# Tuning a helical minibinder against a DUF86 protein

A phenylalanine juts from a helix of the target, a DUF86 domain-containing protein from Bacillota, and an 85-residue minibinder gathers side chains from two of its helices around it. All structures and outcomes here come from a prediction model, so real binding may differ.

Target sequence: MVDKQKIQAKVHSLKVSLARLQELKKLEPEEFLTKFANFDSAKYNLIVAVEAMIDICNHIISRQNLEIPATSSDSIKILTKNGILPSEYQNTFIAMVKFRNKAVHLYFEIKDEEVYQILQENLGDFDLFIEAILHYIG

Starting binder: DEEFRLEDLLMFLKFQLKQLEKAYEEIKNGEKSKMKKHISSLIKYLAKAKKEFAPKPDDSPVIKEIKEILKKLLEIVEKIKKALQ

Structure prediction before any mutation:
Amino acid sequence: MVDKQKIQAKVHSLKVSLARLQELKKLEPEEFLTKFANFDSAKYNLIVAVEAMIDICNHIISRQNLEIPATSSDSIKILTKNGILPSEYQNTFIAMVKFRNKAVHLYFEIKDEEVYQILQENLGDFDLFIEAILHYIG
Amino acid sequence: DEEFRLEDLLMFLKFQLKQLEKAYEEIKNGEKSKMKKHISSLIKYLAKAKKEFAPKPDDSPVIKEIKEILKKLLEIVEKIKKALQ
Repeated sequence: MVDKQKIQAKVHSLKVSLARLQELKKLEPEEFLTKFANFDSAKYNLIVAVEAMIDICNHIISRQNLEIPATSSDSIKILTKNGILPSEYQNTFIAMVKFRNKAVHLYFEIKDEEVYQILQENLGDFDLFIEAILHYIG
Repeated sequence: DEEFRLEDLLMFLKFQLKQLEKAYEEIKNGEKSKMKKHISSLIKYLAKAKKEFAPKPDDSPVIKEIKEILKKLLEIVEKIKKALQ
């Protein structure tokens, strides 16, 4: 049995980071790309948001006694296979996890322009994940 | 006024310091490290950050903390650089 209160707390933390990312999305490219407080704040909030996603996935896997994941990307595949996450977005969620792994390991390998593009085009992917999780826990 | 951005930057830099301290311990223990490929970019990044946060007489508490973490980041990068030689 999943702990709904733990999941809801992680969803709240994810929503806080997402709200900060939405504020950063409003910046013009020049302002975003020239200040450390702007582009590194965005990197931080993307990492925290994806960590919350991974934590939710691993909690569900553990409490449902599903297959033990070897990686965080495996956690996405396991929940997709079990119908908890929508299969049409599996590659999207895996890409988010891979971005977080790269950012955590060597943050200077991430181009600030790539981060800006994520803010403009991909923040809705977090909403898709949240919606799937909230549907699952009822 | 976007105060959360400075606080987020501080948290990001603290996170990066923790990752670099871990990498340093791995290098000291003879473990394989990717840091040799990236040390020059990291030094360049920190030089730019230090320039952006040049000393001012009336720094806020969060900016003072950012400068302190940048100093620690520069110190650990120097240790890593020596360990990779």

That phenylalanine is the target's Phe36, met by the binder's Leu9, Tyr45, Lys48, Ala49 and Glu52. The binder's first helix also runs past target Arg20, Asp40 and Tyr44, while its second reaches target Phe108 and Glu109. Each round makes a binder mutation in the baseline, the best design so far.

## Round 1: His38Phe

His38Phe, in the second helix, leaves predicted affinity about the same. Histidine rests against target Leu106, Phe108 and Glu109 and hydrogen-bonds to the glutamate, whereas phenylalanine keeps only the Phe108 contact. Packing between aromatic rings may make up for the losses. The starting design remains the baseline.

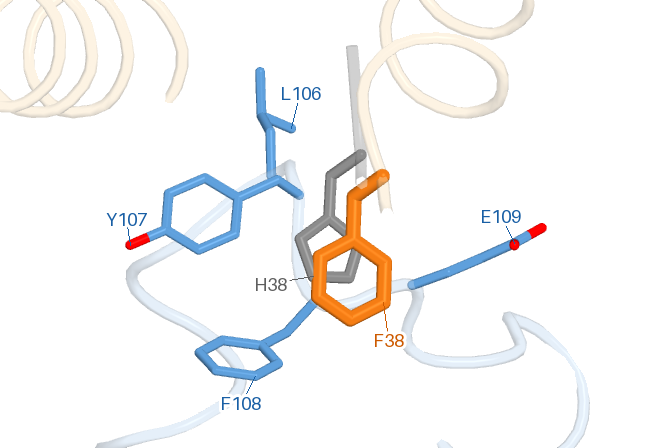
His38Phe, with the old side chain in gray, the new one in orange, and target Leu106, Tyr107, Phe108 and Glu109 in blue. These views use one predicted model apiece and draw its polar contacts as dashes; some don't hold up in repeat predictions, and the text doesn't count them.

## Round 2: Gln16Val

With Gln16Val in the first helix, the modelled interaction gets weaker. Valine keeps glutamine's contact with target Tyr107 and adds Phe108, so local packing does not explain the decline. Farther away, binder Arg5 loses its hydrogen bond to target Asn38, which may contribute.

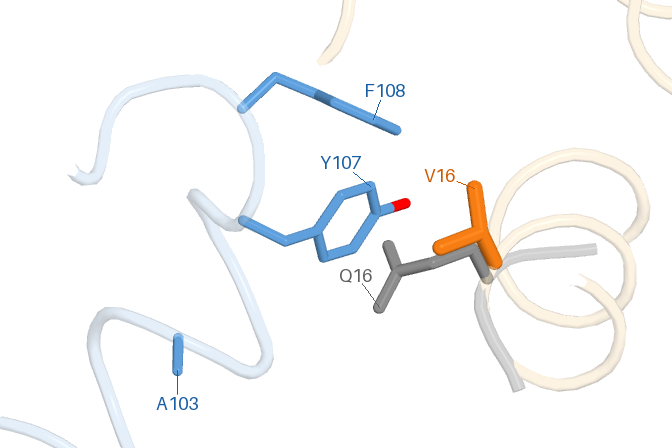
Gln16Val beside target Ala103, Tyr107 and Phe108.

## Round 3: Lys48Trp

Lys48Trp, in the second helix, is predicted to impair binding severely. Tryptophan lies against target Phe36, as lysine did, and also reaches Phe39. Elsewhere, binder Arg5 leaves target Ala37, and binder Asp1 comes close to the like-charged target Glu23. The bulky ring may shift how the binder sits.

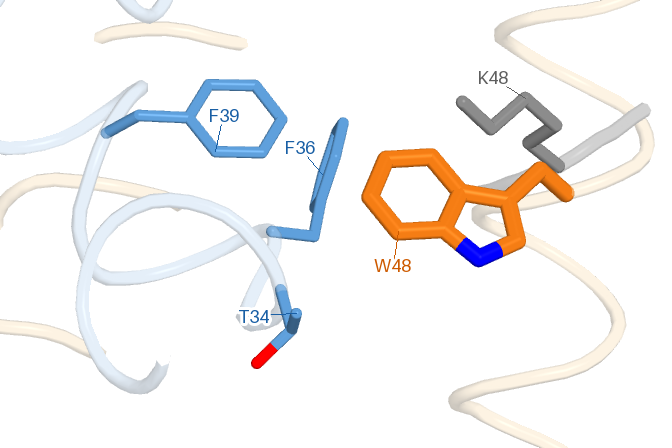
Lys48Trp with target Thr34, Phe36 and Phe39.

## Round 4: Asp8Pro

Predicted affinity is far lower with Asp8Pro. This first-helix aspartate forms a salt bridge with target Arg20, hydrogen-bonds to Ser41 and Asn45, and touches Tyr44. With proline, the model cannot place the binder reliably. Proline has no carboxylate for those polar partners and also tends to disrupt helices.

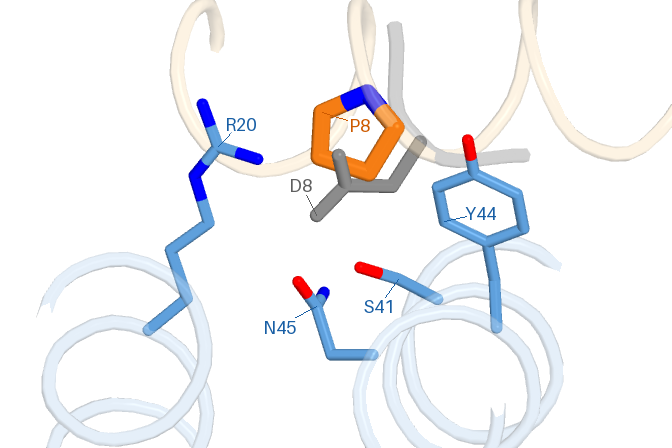
Asp8Pro among target Arg20, Ser41, Tyr44 and Asn45.

## Round 5: Glu52Asp

Glu52Asp, in the second helix, makes the modelled interaction much weaker. Glutamate leans on target Phe36 and hydrogen-bonds to its backbone, while the variant has no trustworthy bound arrangement. Aspartate keeps the charge but is one carbon shorter, which suggests that reach matters here.

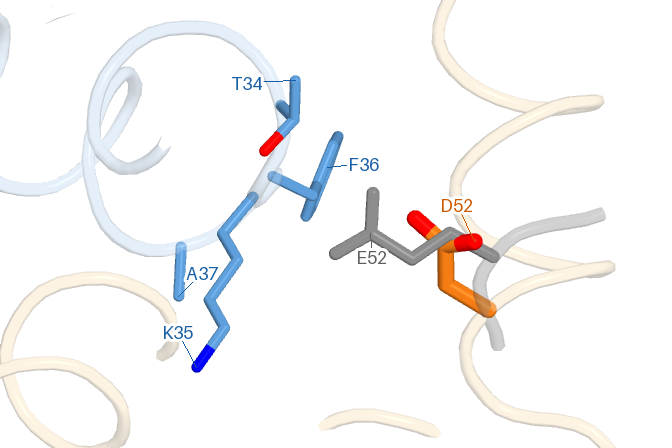
Glu52Asp near target Thr34, Lys35, Phe36 and Ala37.

## Round 6: Phe12Leu

Phe12Leu, in the first helix, is predicted to improve binding. Phenylalanine contacts target Asp40, Lys43 and Tyr44, and leucine trades Lys43 for Tyr107. Elsewhere, binder Leu6 now meets target Ala37, binder Gln19 hydrogen-bonds to target His105, and binder Ser41 touches target Phe108. Binder Phe4 and Arg5 lose target Leu24 and Leu27, respectively.

The smaller side chain may let the binder settle closer to the target's Tyr107 region. This design becomes the baseline.

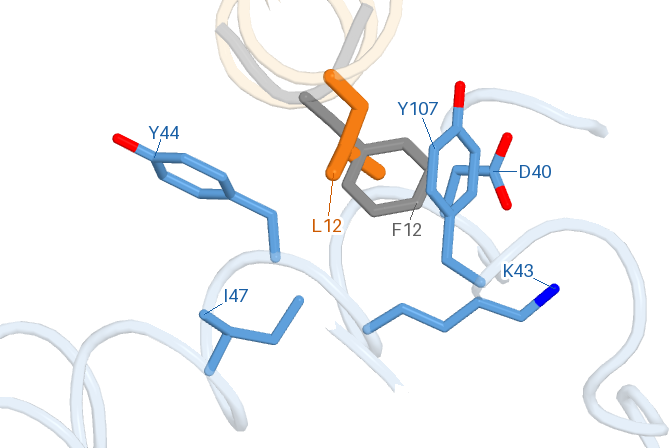
Phe12Leu with target Asp40, Lys43, Tyr44, Ile47 and Tyr107.

## Round 7: Leu9Arg

The modelled interaction gets far weaker with Leu9Arg. From the first helix, leucine nestles against target Phe36 and Asp40, but with arginine the binder's placement becomes uncertain. Burying a charge beside the aromatic ring probably costs more than the nearby acid can repay.

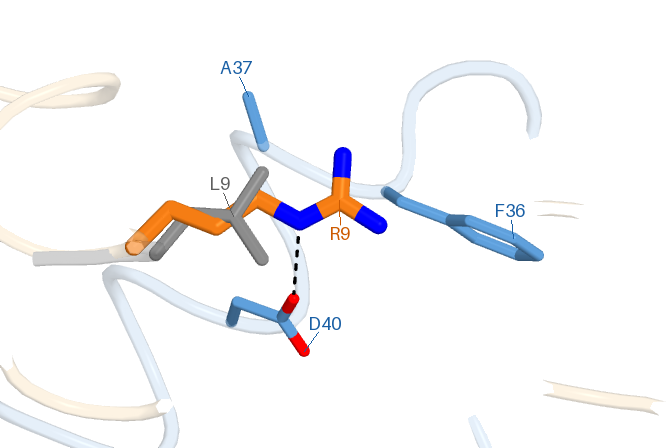
Leu9Arg next to target Phe36, Ala37 and Asp40.

## Round 8: Leu6Lys

Leu6Lys, in the first helix, makes little difference to predicted affinity. Leucine sits against target Ala37, which lysine only grazes, and binder Ser41 gains a hydrogen bond to target Glu109. Leucine's contact appears dispensable, but the baseline keeps it.

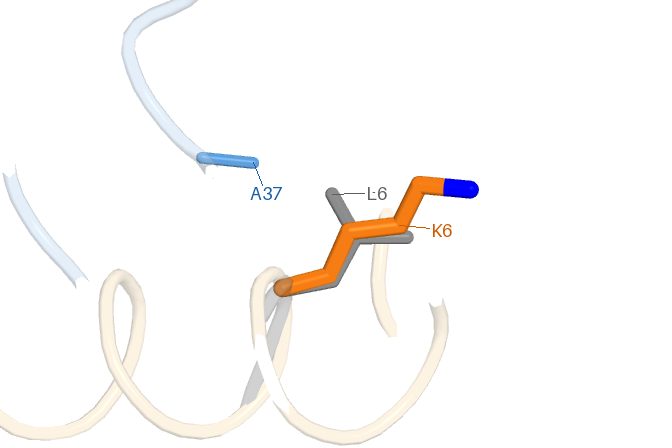
Leu6Lys beside target Ala37.

## Round 9: Asp8Val

Asp8Val sharply lowers predicted affinity. Aspartate's bonds to target Arg20, Ser41 and Asn45 are impossible for valine's side chain, and no reliable complex emerges. Valine lacks proline's backbone constraint yet fares similarly, pointing to the lost polar network as the shared cause.

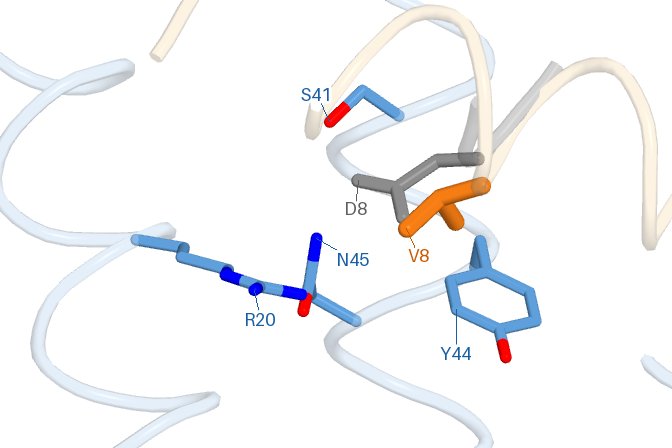
Asp8Val laid onto the earlier design's pose, with target Arg20, Ser41, Tyr44 and Asn45.

## Round 10: Lys48Leu

Lys48Leu is predicted to impair binding greatly. Lysine lies along target Phe36, while leucine leaves the model unsure where the binder belongs. Taken with the tryptophan result, this suggests that lysine's flexible stem and charged tip offer something hydrophobic bulk cannot.

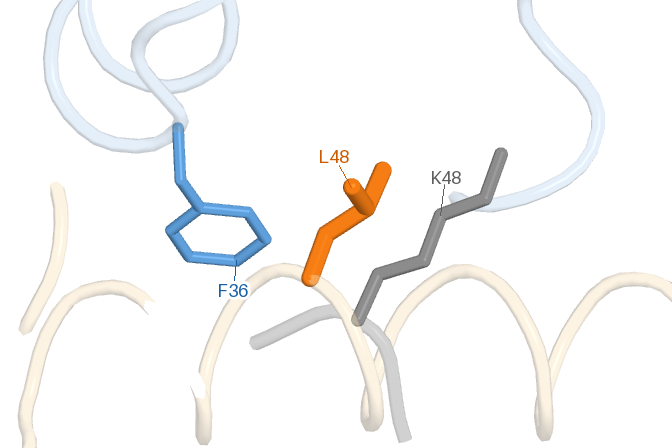
Lys48Leu with target Phe36.

## Round 11: Leu9Trp

Predicted affinity holds steady with Leu9Trp. Tryptophan keeps leucine's contacts with target Phe36 and Asp40, adds Ala37, and hydrogen-bonds to Asp40. Binder Ser41 also bonds to target Glu109, but binder Glu52 loses its bond to the Phe36 backbone. Gains and losses may cancel, and Leu9 stays in the baseline.

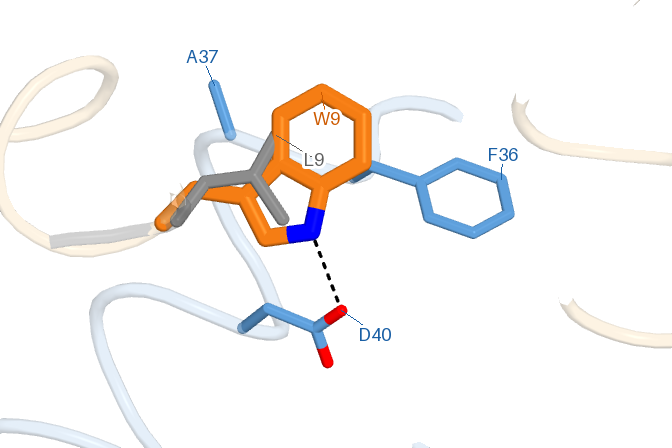
Leu9Trp alongside target Phe36, Ala37 and Asp40.

## Round 12: Leu42Val

Leu42Val, in the second helix, leaves the modelled interaction much weaker. Both side chains touch target Phe108, but binder His38 now loses that ring. Binder Leu6 also leaves target Ala37, and binder Gln19 loses its bond to target His105, although binder Ser41 gains one to target Glu109. The shorter, beta-branched valine may unsettle the surrounding fit.

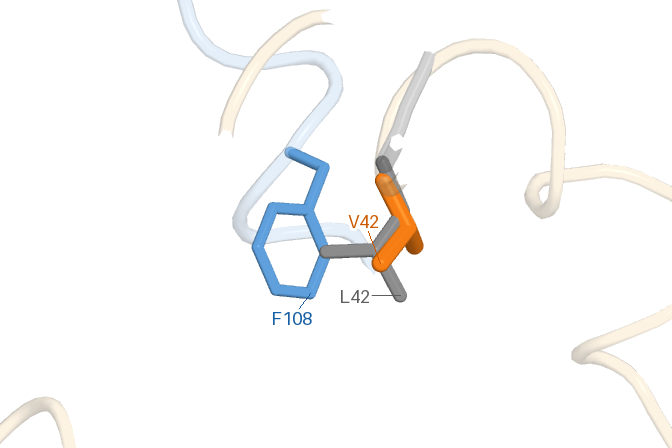
Leu42Val next to target Phe108.

## Round 13: His38Gln

With His38Gln, predicted affinity is far lower. Glutamine still touches target Leu106 and Phe108 but loses Glu109, hydrogen bond included. Phenylalanine gave up that bond without penalty, albeit in the earlier baseline, so the missing ring is the likelier explanation.

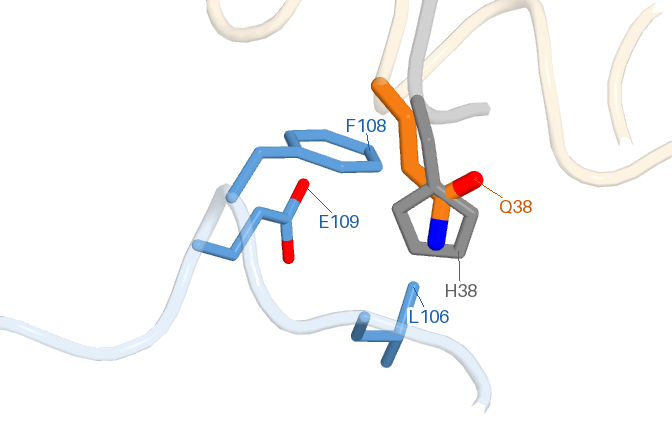
His38Gln with target Leu106, Phe108 and Glu109.

## Round 14: His38Asn

His38Asn is predicted to impair binding heavily. Of histidine's target partners, asparagine retains only Phe108, and binder Gln19 loses its bond to target His105. Phenylalanine kept the same partner and was tolerated, which again suggests that this position favors an aromatic side chain.

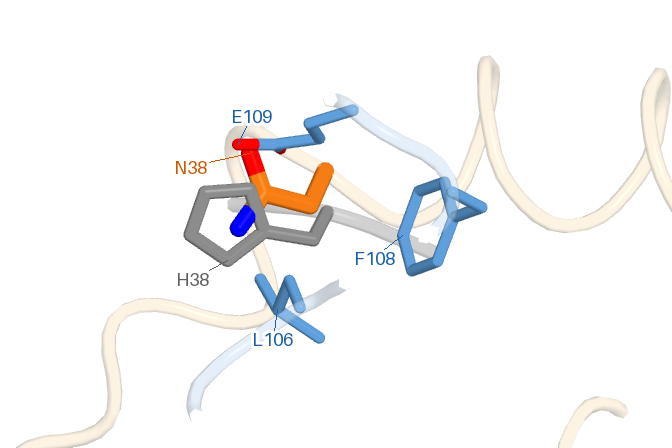
His38Asn beside target Leu106, Phe108 and Glu109.

## Round 15: Arg5Val

Arg5Val, early in the first helix, greatly weakens the modelled interaction. Arginine stretches across target Leu24, Ala37 and Ser41 and hydrogen-bonds to Asn38, whereas valine reaches only Ala37 and Ser41. Binder Phe4 picks up target Leu24, but binder Leu6 loses target Ala37 and binder Gln19 its bond to target His105. Valine seems too short to stand in.

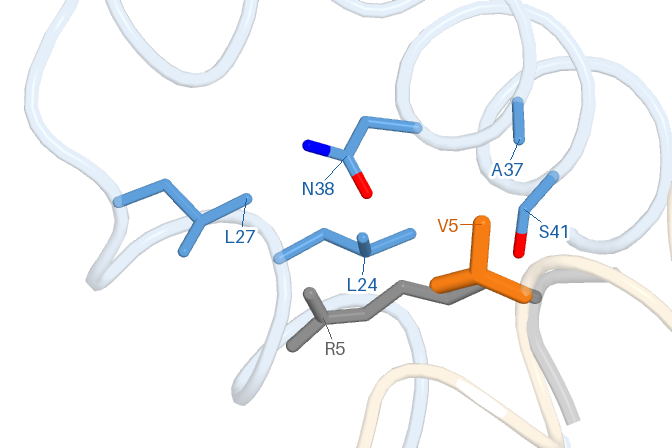
Arg5Val among target Leu24, Leu27, Ala37, Asn38 and Ser41.

## Round 16: Phe4Trp

Phe4Trp, in the first helix, gives higher predicted affinity. In the baseline, phenylalanine touches only target Arg20, while tryptophan covers both Arg20 and Leu24. Its broader ring plausibly buries more nonpolar surface at this end of the site. The mutation joins Phe12Leu in the new baseline.

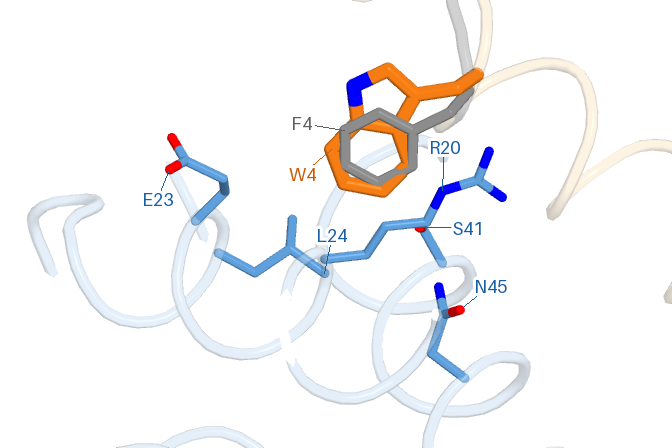
Phe4Trp with target Arg20, Glu23, Leu24, Ser41 and Asn45.

## Round 17: Arg5Ile

Arg5Ile brings a steep drop in predicted affinity. Isoleucine preserves arginine's contacts with target Leu24, Ala37 and Ser41 but misses Asn38. Binder Leu9 replaces Leu6 against target Ala37, while binder Ser41 and Lys48 lose target Glu109 and Phe36, respectively. Valine also missed Asn38, so arginine's length and polar tip probably matter.

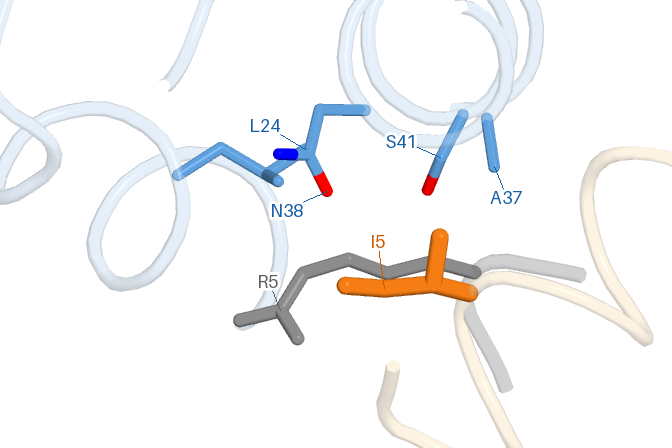
Arg5Ile near target Leu24, Ala37, Asn38 and Ser41.

## Round 18: Gln19Glu

After Gln19Glu, in the first helix, the modelled interaction is essentially unchanged. Both residues hydrogen-bond to target His105, presumably because they have similar lengths and each offers an acceptor oxygen. The baseline retains glutamine.

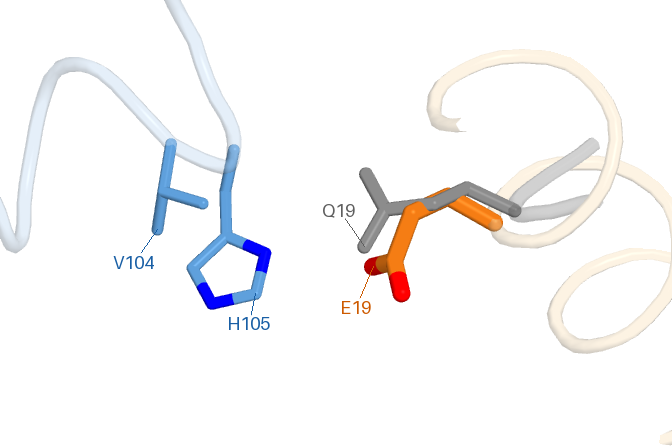
Gln19Glu beside target Val104 and His105.

## Round 19: Leu13Arg

Leu13Arg, in the first helix, is predicted to impair binding severely. Leucine only brushes target Tyr107, whereas arginine forms a salt bridge with target Asp40. However, binder Leu12 loses target Tyr107, and binder Gln16 loses both Tyr107 and Phe108. Instead, binder Gln16 and Leu20 meet target Leu106, and binder Met35 meets Tyr107. The salt bridge apparently cannot pay for the rearranged packing.

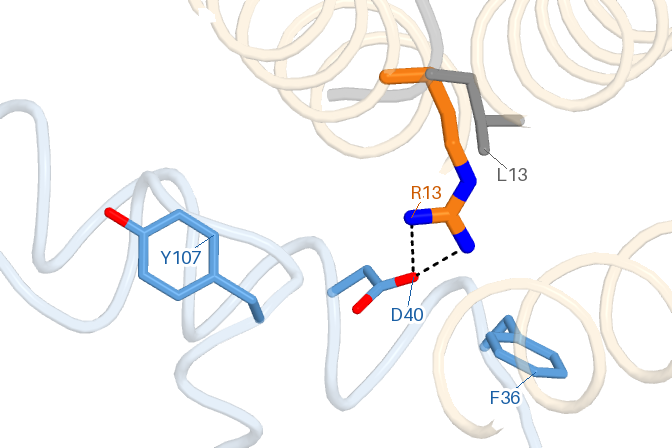
Leu13Arg with target Phe36, Asp40 and Tyr107.

## The resulting design

The best design carries Phe12Leu and Phe4Trp. Its predicted affinity is far higher than the starting binder's, and the model is confident in its interface.

Final binder: DEEWRLEDLLMLLKFQLKQLEKAYEEIKNGEKSKMKKHISSLIKYLAKAKKEFAPKPDDSPVIKEIKEILKKLLEIVEKIKKALQ

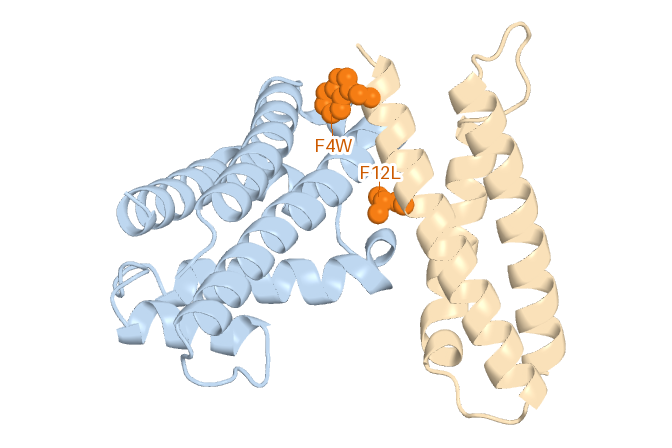
The final complex, with the target in pale blue, the binder in pale orange, and the side chains changed by Phe4Trp and Phe12Leu as orange spheres.

## What this target wants from a binder

On the binder's first helix, the predictions favor polar anchors flanked by well-sized hydrophobic residues. Asp8 supplies a carboxylate for target Arg20, Ser41 and Asn45, and Arg5 has the reach for target Asn38. Position 4 benefits from a broad tryptophan, whereas position 12 prefers leucine to phenylalanine. Position 9 accepts leucine or tryptophan, position 6 tolerates lysine, and position 19 can offer target His105 either glutamine or glutamate.

On the second helix, they favor the long side chains of Lys48 and Glu52 at target Phe36, and Leu42 plus an aromatic ring at position 38 against target Phe108. Binder Tyr45 spans both patches, though no round tests it.

The changes to avoid, by these predictions, are nonpolar replacements at binder positions 5, 8 and 48, shorter side chains at 42 and 52, amides at 38, and valine at 16. Arginine at 9 or 13 is also disfavored, even with the target's Asp40 close by, since a new charge pair seems to be worth little if it disturbs the packing around it.